Nanobody replacements against a Cryobacterium N-acetyltransferase

A phenylalanine, set among the acidic side chains of a helix, marked the site on the target, an N-acetyltransferase from Cryobacterium (possibly one domain of it). The binder, a 126-residue nanobody, covered this helix and a neighbouring strand. All structures were predicted, and all effects on binding were computed from them rather than measured.

Target sequence: MAHEFAHEPDDRRYTLRVDGQLACIVDYAINGNIIALTRTYTQPPQRGHGYAAELVEFAVTDIEATTDYRIVSSCWYVSAWFERHPERTGLLAR

Starting nanobody: EVQLVESGGGLVQPGGSLRLSCAASGRTFDLLFMAWFRQAPGQEREFVAGIYVEKGPTLYADSVRGRFTNSRDNSKNTLYLQMNSLRAEDTAVYYCAAKEYTDGSYSLGESGMDYWGQGTLVTVSS

Predicted starting complex, target first:
């Protein structure tokens, strides 16, 4: 199973494709030095495999590595993800 | 152009440790990401571990998390993979790969890598 993580800035999203099929997206919006993660969506046939957690980890790590943006969680799934990963909460708004 | 040369492969017992090296040369200033992939016989090449070159955060495949450590020596442009608690399932040819910076869409999977080394064989056998 080939998991391909991608950043698609023209569409303001991060994606996970599994065996070439779009499985999961994380949408974002940028305002100043803030990047808000606004929506997490997993395609119905692809649910139950942990894909959303994998993609949020990729997105958060990519934002950390390539920007100075402060992350704002505007999605219940992303908020829950940060609760499970408290070592990453330095990336959130204070 | 960037050239990548892996070393450090060999035969090791289960539970043992091995450290792989990838020496990068050429125009390494423009790299976004360096990574290790591996390919077992009869299988597709899979992501193992990667590191963002400038700021240094790392990503790991779930199958190696906690056992493998990715690190980079900036002064020598060398990527390392410390492999601990090795298992028979870790037997593969290990490849170093790198991705150039881009301001557009990019993938950090196999198809998104711009440069590849020739590979180094790791065999885990009792």

Numbering ran sequentially along each chain, not by an antibody scheme. From the binder's CDR2 loop, Tyr52, Lys55, Pro57 and Leu59 met the helix and the loop after it. From CDR3, Tyr106, Ser107, Leu108 and Ser111 lay along the strand. Each step was made from the best design so far, called the baseline, and compared with it.

Step 1. The modeled complex suggested that Lys55Phe greatly loosened binding, and the starting design stayed the baseline. The lysine had rested against target Ala65, hydrogen-bonded to the Thr67 backbone and formed a salt bridge with Asp68. The variant could not be placed reliably. A phenyl ring has neither a charge nor a hydrogen-bond donor, which probably made it a poor partner for the end of the helix.

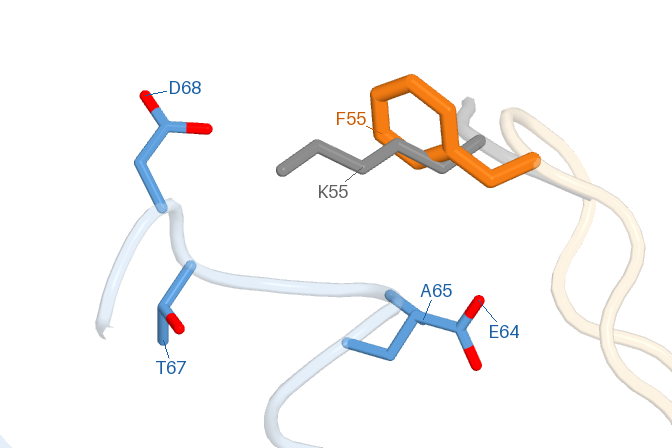
Lys55Phe beside target Glu64, Ala65, Thr67 and Asp68, with the old side chain gray, the new one orange and target residues blue. Each close-up shows one of several predicted models, with close polar atoms joined by dashes; the text counts only contacts that most of the models share.

Step 2. With Tyr52Gly, the binder's predicted hold on the target loosened sharply, and the replacement was dropped. The tyrosine had lain across target Thr61, Asp62, Ala65 and Thr66 and hydrogen-bonded to Asp62. No dependable pose emerged with glycine, which presumably left that face of the helix uncovered.

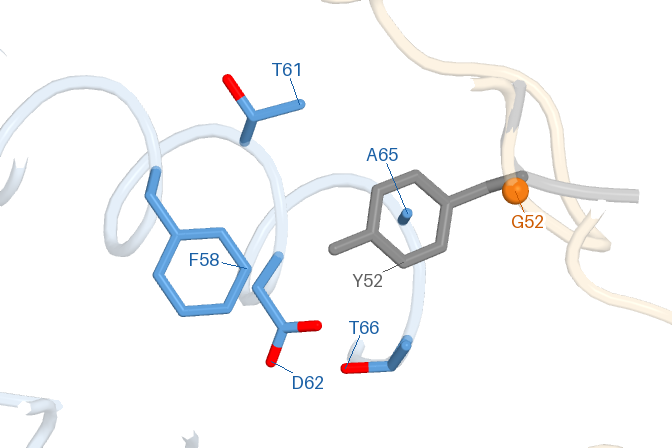
Tyr52Gly, laid onto the earlier pose, with target Thr61, Asp62, Ala65 and Thr66.

Step 3. The Tyr52Phe variant's predicted affinity was far lower than the baseline's, so it was set aside. Phenylalanine covered the same four target residues but made no hydrogen bond to target Asp62. Since only the hydroxyl had been removed, the comparison pointed to that bond as a major part of the tyrosine's contribution.

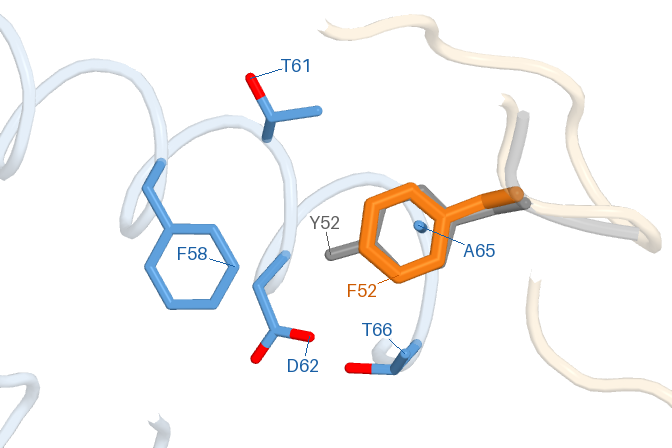
Tyr52Phe with target Phe58, Thr61, Asp62, Ala65 and Thr66.

Step 4. Modeling suggested that Tyr52Gln, Pro57Tyr and Ser107Ala together loosened binding severely, and none was kept. Besides the Tyr52 contacts, the baseline had Pro57 against target Thr61, Glu64 and Ala65, and Ser107 hydrogen-bonded to the backbone of target Phe5. Glutamine lacked the ring and alanine the hydroxyl, but with three changes and no trustworthy pose, the loss could not be apportioned.

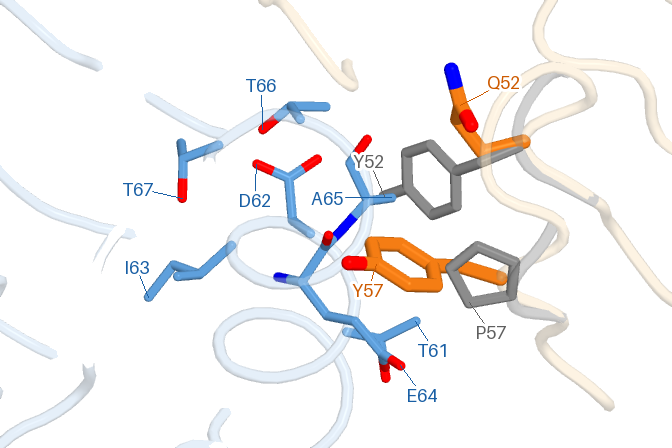
Tyr52Gln and Pro57Tyr, overlaid on the earlier pose, with target Thr61 through Thr67.

Step 5. With Leu59Asp, Asp103Glu and Tyr106Asn, the computed hold became far looser, and the baseline stood. Leu59 had contacted target Phe58 and Thr61, while Asp103 only grazed target Pro9. Tyr106 had leaned on target His7, paired with its backbone and hydrogen-bonded to target Asp62. The variant's placement was uncertain. Adding a carboxylate beside an acidic helix and losing the tyrosine's reach were both plausible causes.

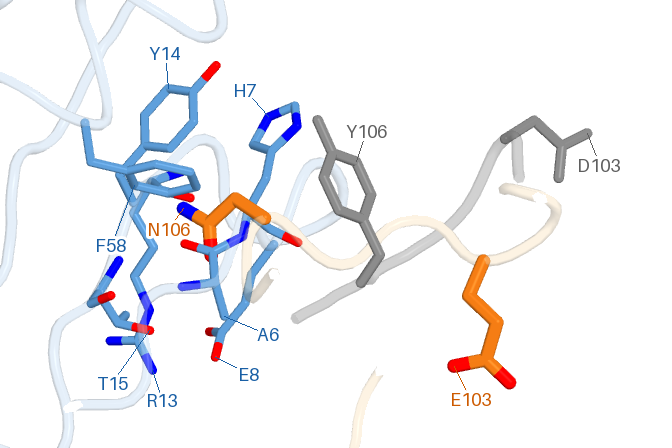
Tyr106Asn and Asp103Glu, laid onto the earlier pose, with target Ala6, His7, Glu8 and Phe58.

Step 6. The Gly104Val variant's modeled affinity was lower than the baseline's, and it was discarded. Both residues merely brushed target Pro9, so the contacts did not explain the result. A branched side chain may have restricted the shape of CDR3.

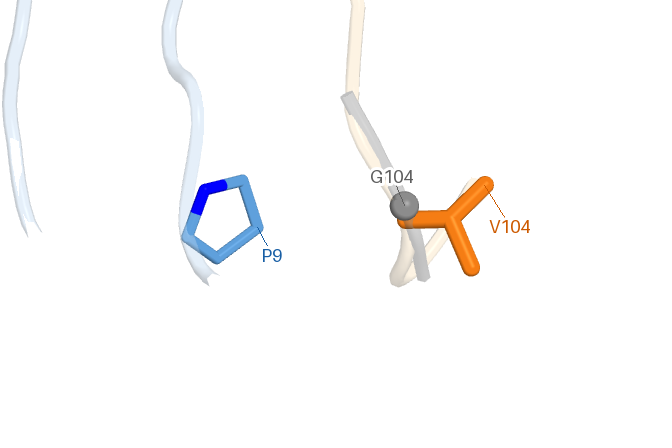
Gly104Val with target Pro9.

Step 7. The prediction suggested that Tyr52His greatly loosened binding, and tyrosine stayed. The variant had no reliable position on the target. Histidine is aromatic and can donate a hydrogen bond, but it was probably too short to cover the helix and reach target Asp62 as tyrosine had.

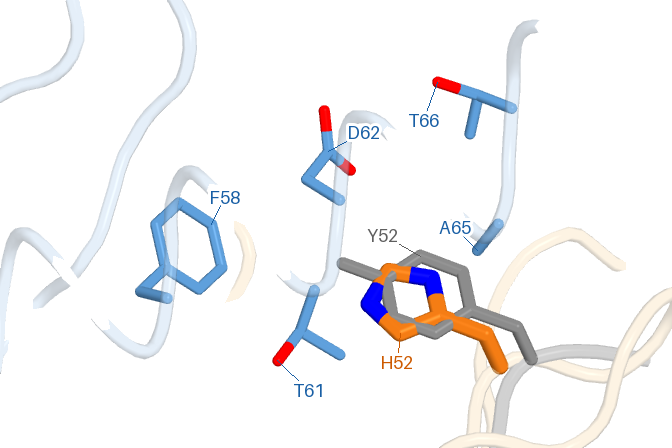
Tyr52His with target Phe58, Thr61, Asp62, Ala65 and Thr66.

Step 8. With Tyr52Leu, the predicted hold was again much looser, leaving the baseline unchanged. No credible pose was found. Leucine offered nonpolar bulk for target Ala65 and the nearby threonines but no donor for target Asp62, a likely handicap it shared with phenylalanine.

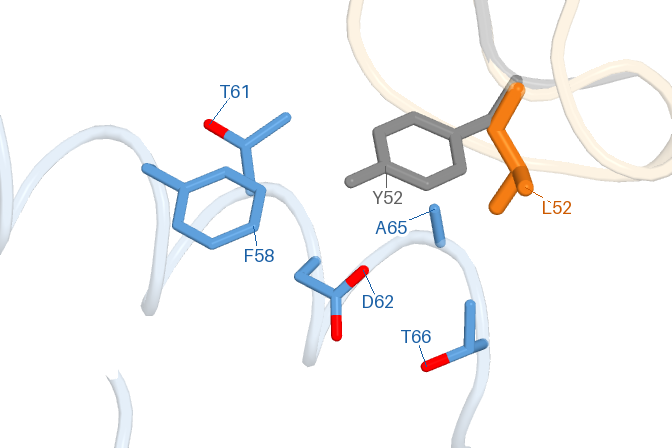
Tyr52Leu, superimposed on the earlier pose, with target Thr61, Asp62, Ala65 and Thr66.

Step 9. The Tyr52Asn variant's computed affinity was far below the baseline's, and it too was dropped. Its pose was too uncertain to read contacts from. The amide could donate a hydrogen bond, but only close to the backbone, suggesting that polarity was of little use without tyrosine's length and flat surface.

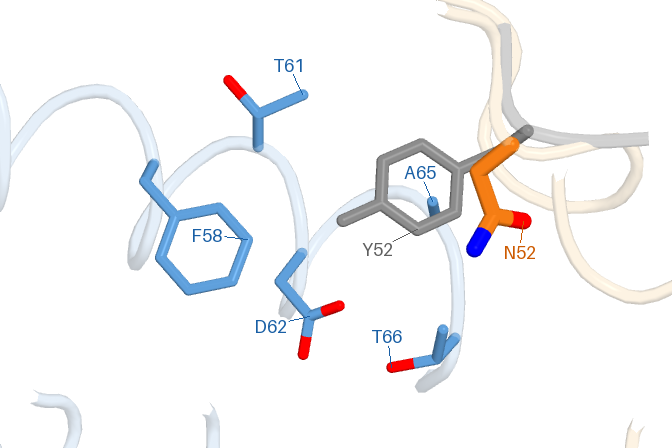
Tyr52Asn, laid onto the earlier pose, with target Thr61, Asp62, Ala65 and Thr66.

Step 10. The modeled complex suggested that Gly109Leu loosened binding, so glycine was retained. This CDR3 glycine had scarcely reached target Glu4 and Phe5, whereas leucine settled against His3 and Glu4. More contact thus did not make a better design, perhaps because the loop needed glycine's flexibility beside the strand.

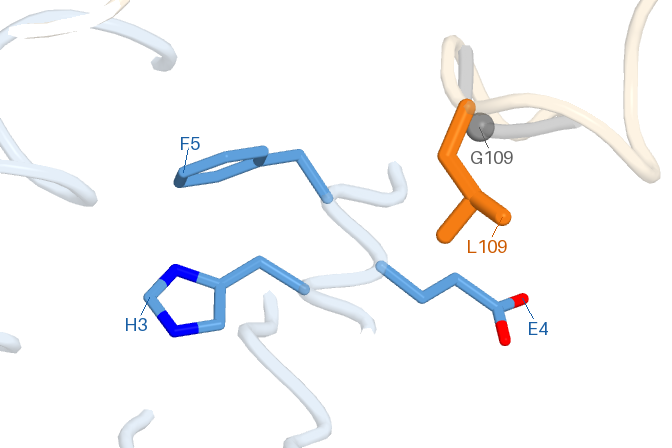
Gly109Leu with target His3, Glu4 and Phe5.

Step 11. With Tyr101Val, Gly104Ala and Ser105Gly, the predicted hold tightened, and this variant became the baseline. Binder position 101 had no consistent target contact before or after, and 104 still grazed target Pro9. Position 105 went from brushing target His7, Glu8 and Pro9 to brushing only His7 and Pro9. The contacts gave no explanation. CDR3 may have adopted its bound shape more easily, but this step could credit no single replacement.

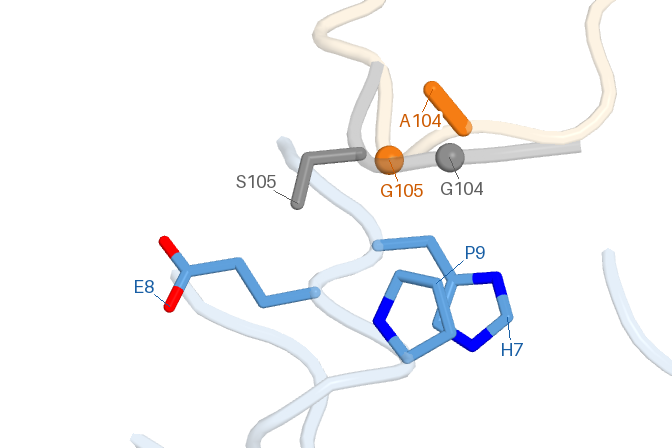
Ser105Gly and Gly104Ala with target His7, Glu8 and Pro9.

Step 12. Modeling suggested that Tyr52Leu, Ser107Asn and Leu108Val greatly loosened binding versus the new baseline, and they were rejected. Ser107 had rested on target Glu4 and hydrogen-bonded to it and to the Phe5 backbone. Leu108 had paired backbones with target Phe5 and pressed against Phe58. No reliable pose remained. Because Tyr52Leu had been very costly alone, little could be learned about the other two.

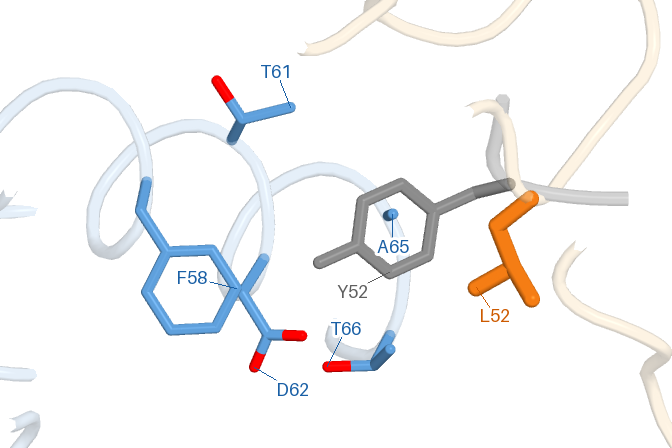
Tyr52Leu from the triple variant, laid onto the earlier pose, with target Phe58, Asp62 and Ala65.

Step 13. The Gly105Ser variant's predicted affinity was lower than the baseline's, and glycine stayed. Restoring serine brought back a faint contact with target Glu8, while binder Ser107 lost its hydrogen bond to the target Phe5 backbone. This reversal isolated one part of step 11 and indicated that Gly105 contributed, possibly by freeing the backbone next to binder Tyr106.

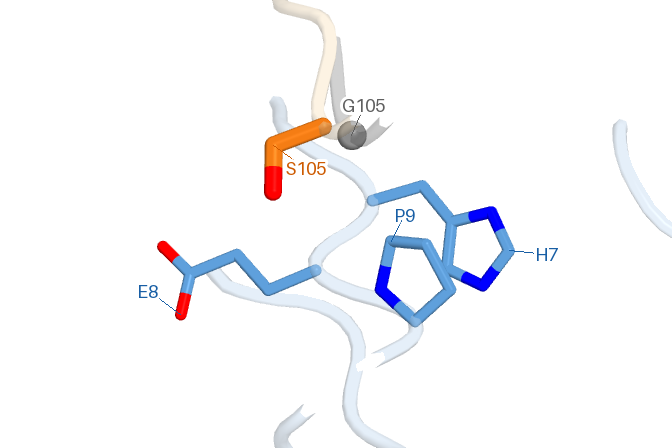
Gly105Ser with target His7, Glu8 and Pro9.

Step 14. With Pro57Arg, Leu59Thr and Ser111Lys, the modeled hold loosened drastically, and none was carried forward. Pro57 had sat on target Thr61, Glu64 and Ala65, and Leu59 on target Glu57, Phe58 and Thr61, while Ser111 had hydrogen-bonded to target Glu4. The variant could not be positioned with confidence. Positive charges might have been expected to suit an acidic site, but they did not rescue this combination, which also shrank a hydrophobic side chain.

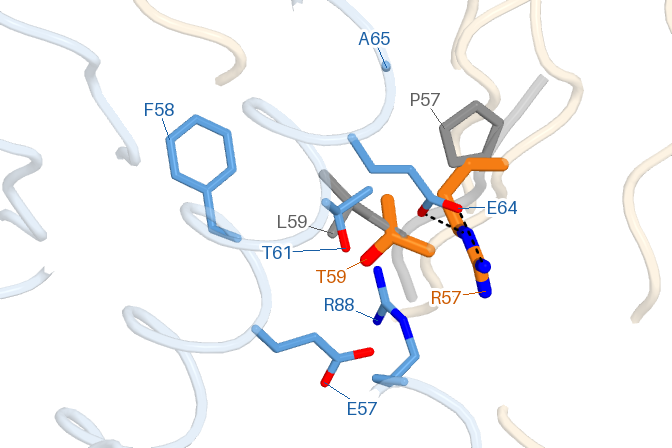
Pro57Arg and Leu59Thr with target Glu57, Phe58, Thr61, Glu64, Ala65 and Arg88.

Step 15. The Leu59Tyr variant's computed affinity was far lower than the baseline's, and it was set aside. Leucine had fitted against target Glu57, Phe58 and Thr61, whereas tyrosine gave no dependable pose. One possibility was that its hydroxyl found neither room nor a partner in that patch.

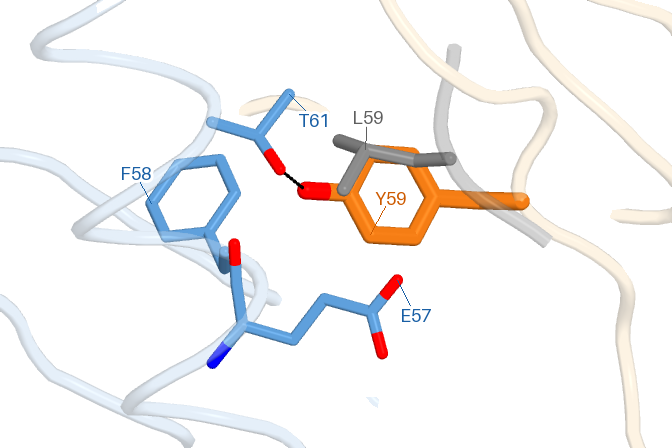
Leu59Tyr with target Glu57, Phe58 and Thr61.

Step 16. The modeled complex suggested that Thr58Gln left binding about the same, so the baseline was kept. Either side chain at this CDR2 position only skimmed target Thr61. Binder Ser107 again lost its bond to the target Phe5 backbone, this time without evident cost, making that bond a doubtful explanation for step 13.

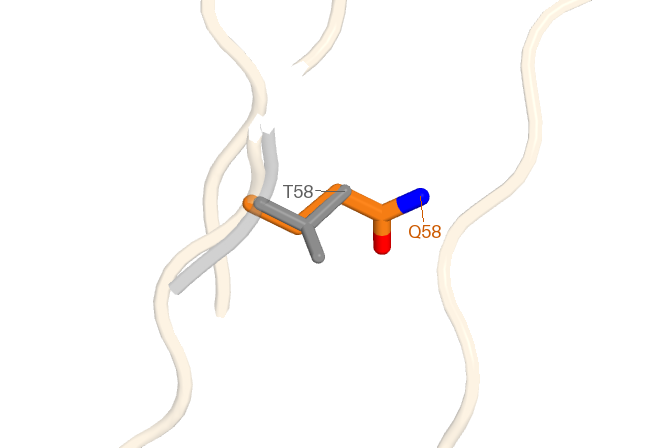
Thr58Gln, with no target residue near enough to be drawn.

Step 17. With Pro57Asn, the binder's predicted hold tightened, and the replacement joined the baseline. Asparagine gave up proline's contact with target Thr61 but stayed against Glu64 and Ala65 and added a hydrogen bond to Glu64. Proline has no donor, so an amide facing this acid was a likely source of the gain. The bond from binder Ser107 to the target Phe5 backbone disappeared here too.

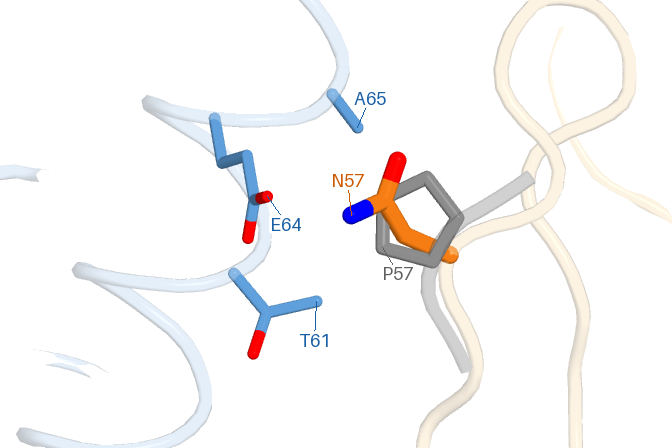
Pro57Asn with target Thr61, Glu64 and Ala65.

Step 18. The variant carrying Gly105Leu, Tyr106Leu and Leu108His had far lower predicted affinity than the baseline and was discarded. Leu105 made fuller contact with target Pro9, and His108 kept the backbone bond to target Phe5 and the contact with Phe58. Leu106 still paired backbones with target His7, but no longer leaned on it or hydrogen-bonded to target Asp62. Backbone pairing therefore seemed insufficient. The missing tyrosine was the most visible suspect, although losing Gly105 or making position 108 polar could also have mattered.

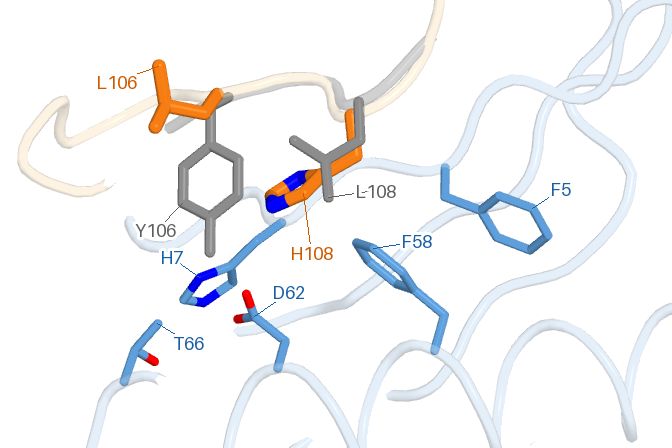
Tyr106Leu and Leu108His with target Phe5, His7, Phe58, Asp62 and Thr66.

Step 19. The modeled complex suggested that Leu59Phe tightened binding, and it entered the baseline. Leucine had touched target Phe58 and Thr61, while phenylalanine lay against Phe5, Glu57 and Phe58. Binder Leu108 also gained packing against target Phe5, although binder Arg65 lost its salt bridge with target Glu57. The ring apparently completed a hydrophobic cluster spanning strand and helix. The contrast with tyrosine, tried on an earlier baseline, implicated the hydroxyl more than the ring's size.

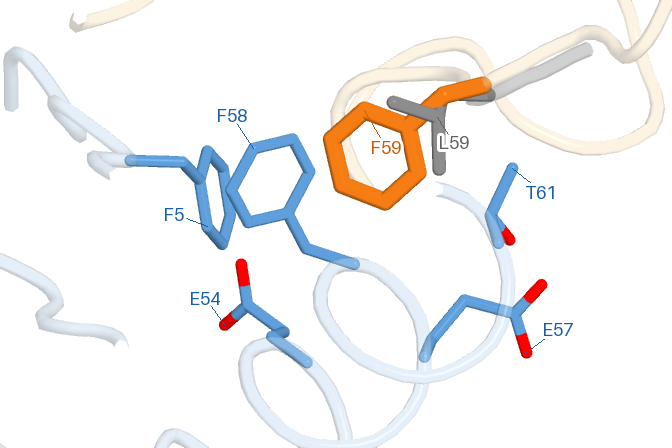
Leu59Phe with target Phe5, Glu54, Glu57, Phe58 and Thr61.

The best design overall carried Pro57Asn, Leu59Phe, Tyr101Val, Gly104Ala and Ser105Gly. It was predicted to bind far better than the start, and its interface was modeled with confidence.

Final nanobody: EVQLVESGGGLVQPGGSLRLSCAASGRTFDLLFMAWFRQAPGQEREFVAGIYVEKGNTFYADSVRGRFTNSRDNSKNTLYLQMNSLRAEDTAVYYCAAKEVTDAGYSLGESGMDYWGQGTLVTVSS

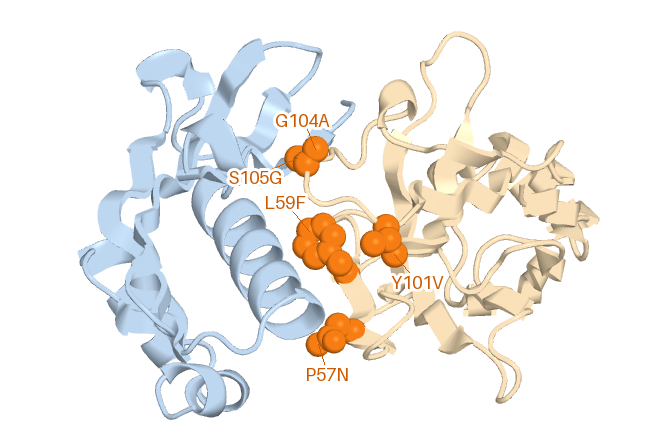
The whole final complex, with the target pale blue, the binder pale orange and side chains that differ from the start as orange spheres.

Along the target's acidic helix, the predictions favored hydrogen-bond donors with suitable reach. Binder Tyr52 was the clearest case, with its ring on the helix and its hydroxyl on target Asp62, and every alternative tried was far worse. Lys55 supplied a positive charge for target Asp68, and Asn57 a small amide for target Glu64. Between helix and strand, the models preferred a nonpolar ring at binder position 59, joining Leu108 against target Phe5 and Phe58.

Along the strand, the favored designs paired the backbones of binder Tyr106 and Leu108 with target His7 and Phe5. Tyr106 also bonded to target Asp62, and Ser107 to target Glu4, although these three binder residues were only replaced in combinations. The predictions favored glycine at binder positions 105 and 109 and a small residue at 104. They argued against removing the hydroxyl at 52, adding one to the ring at 59, trading the charge at 55 for a nonpolar ring, or enlarging CDR3 side chains merely to gain contact.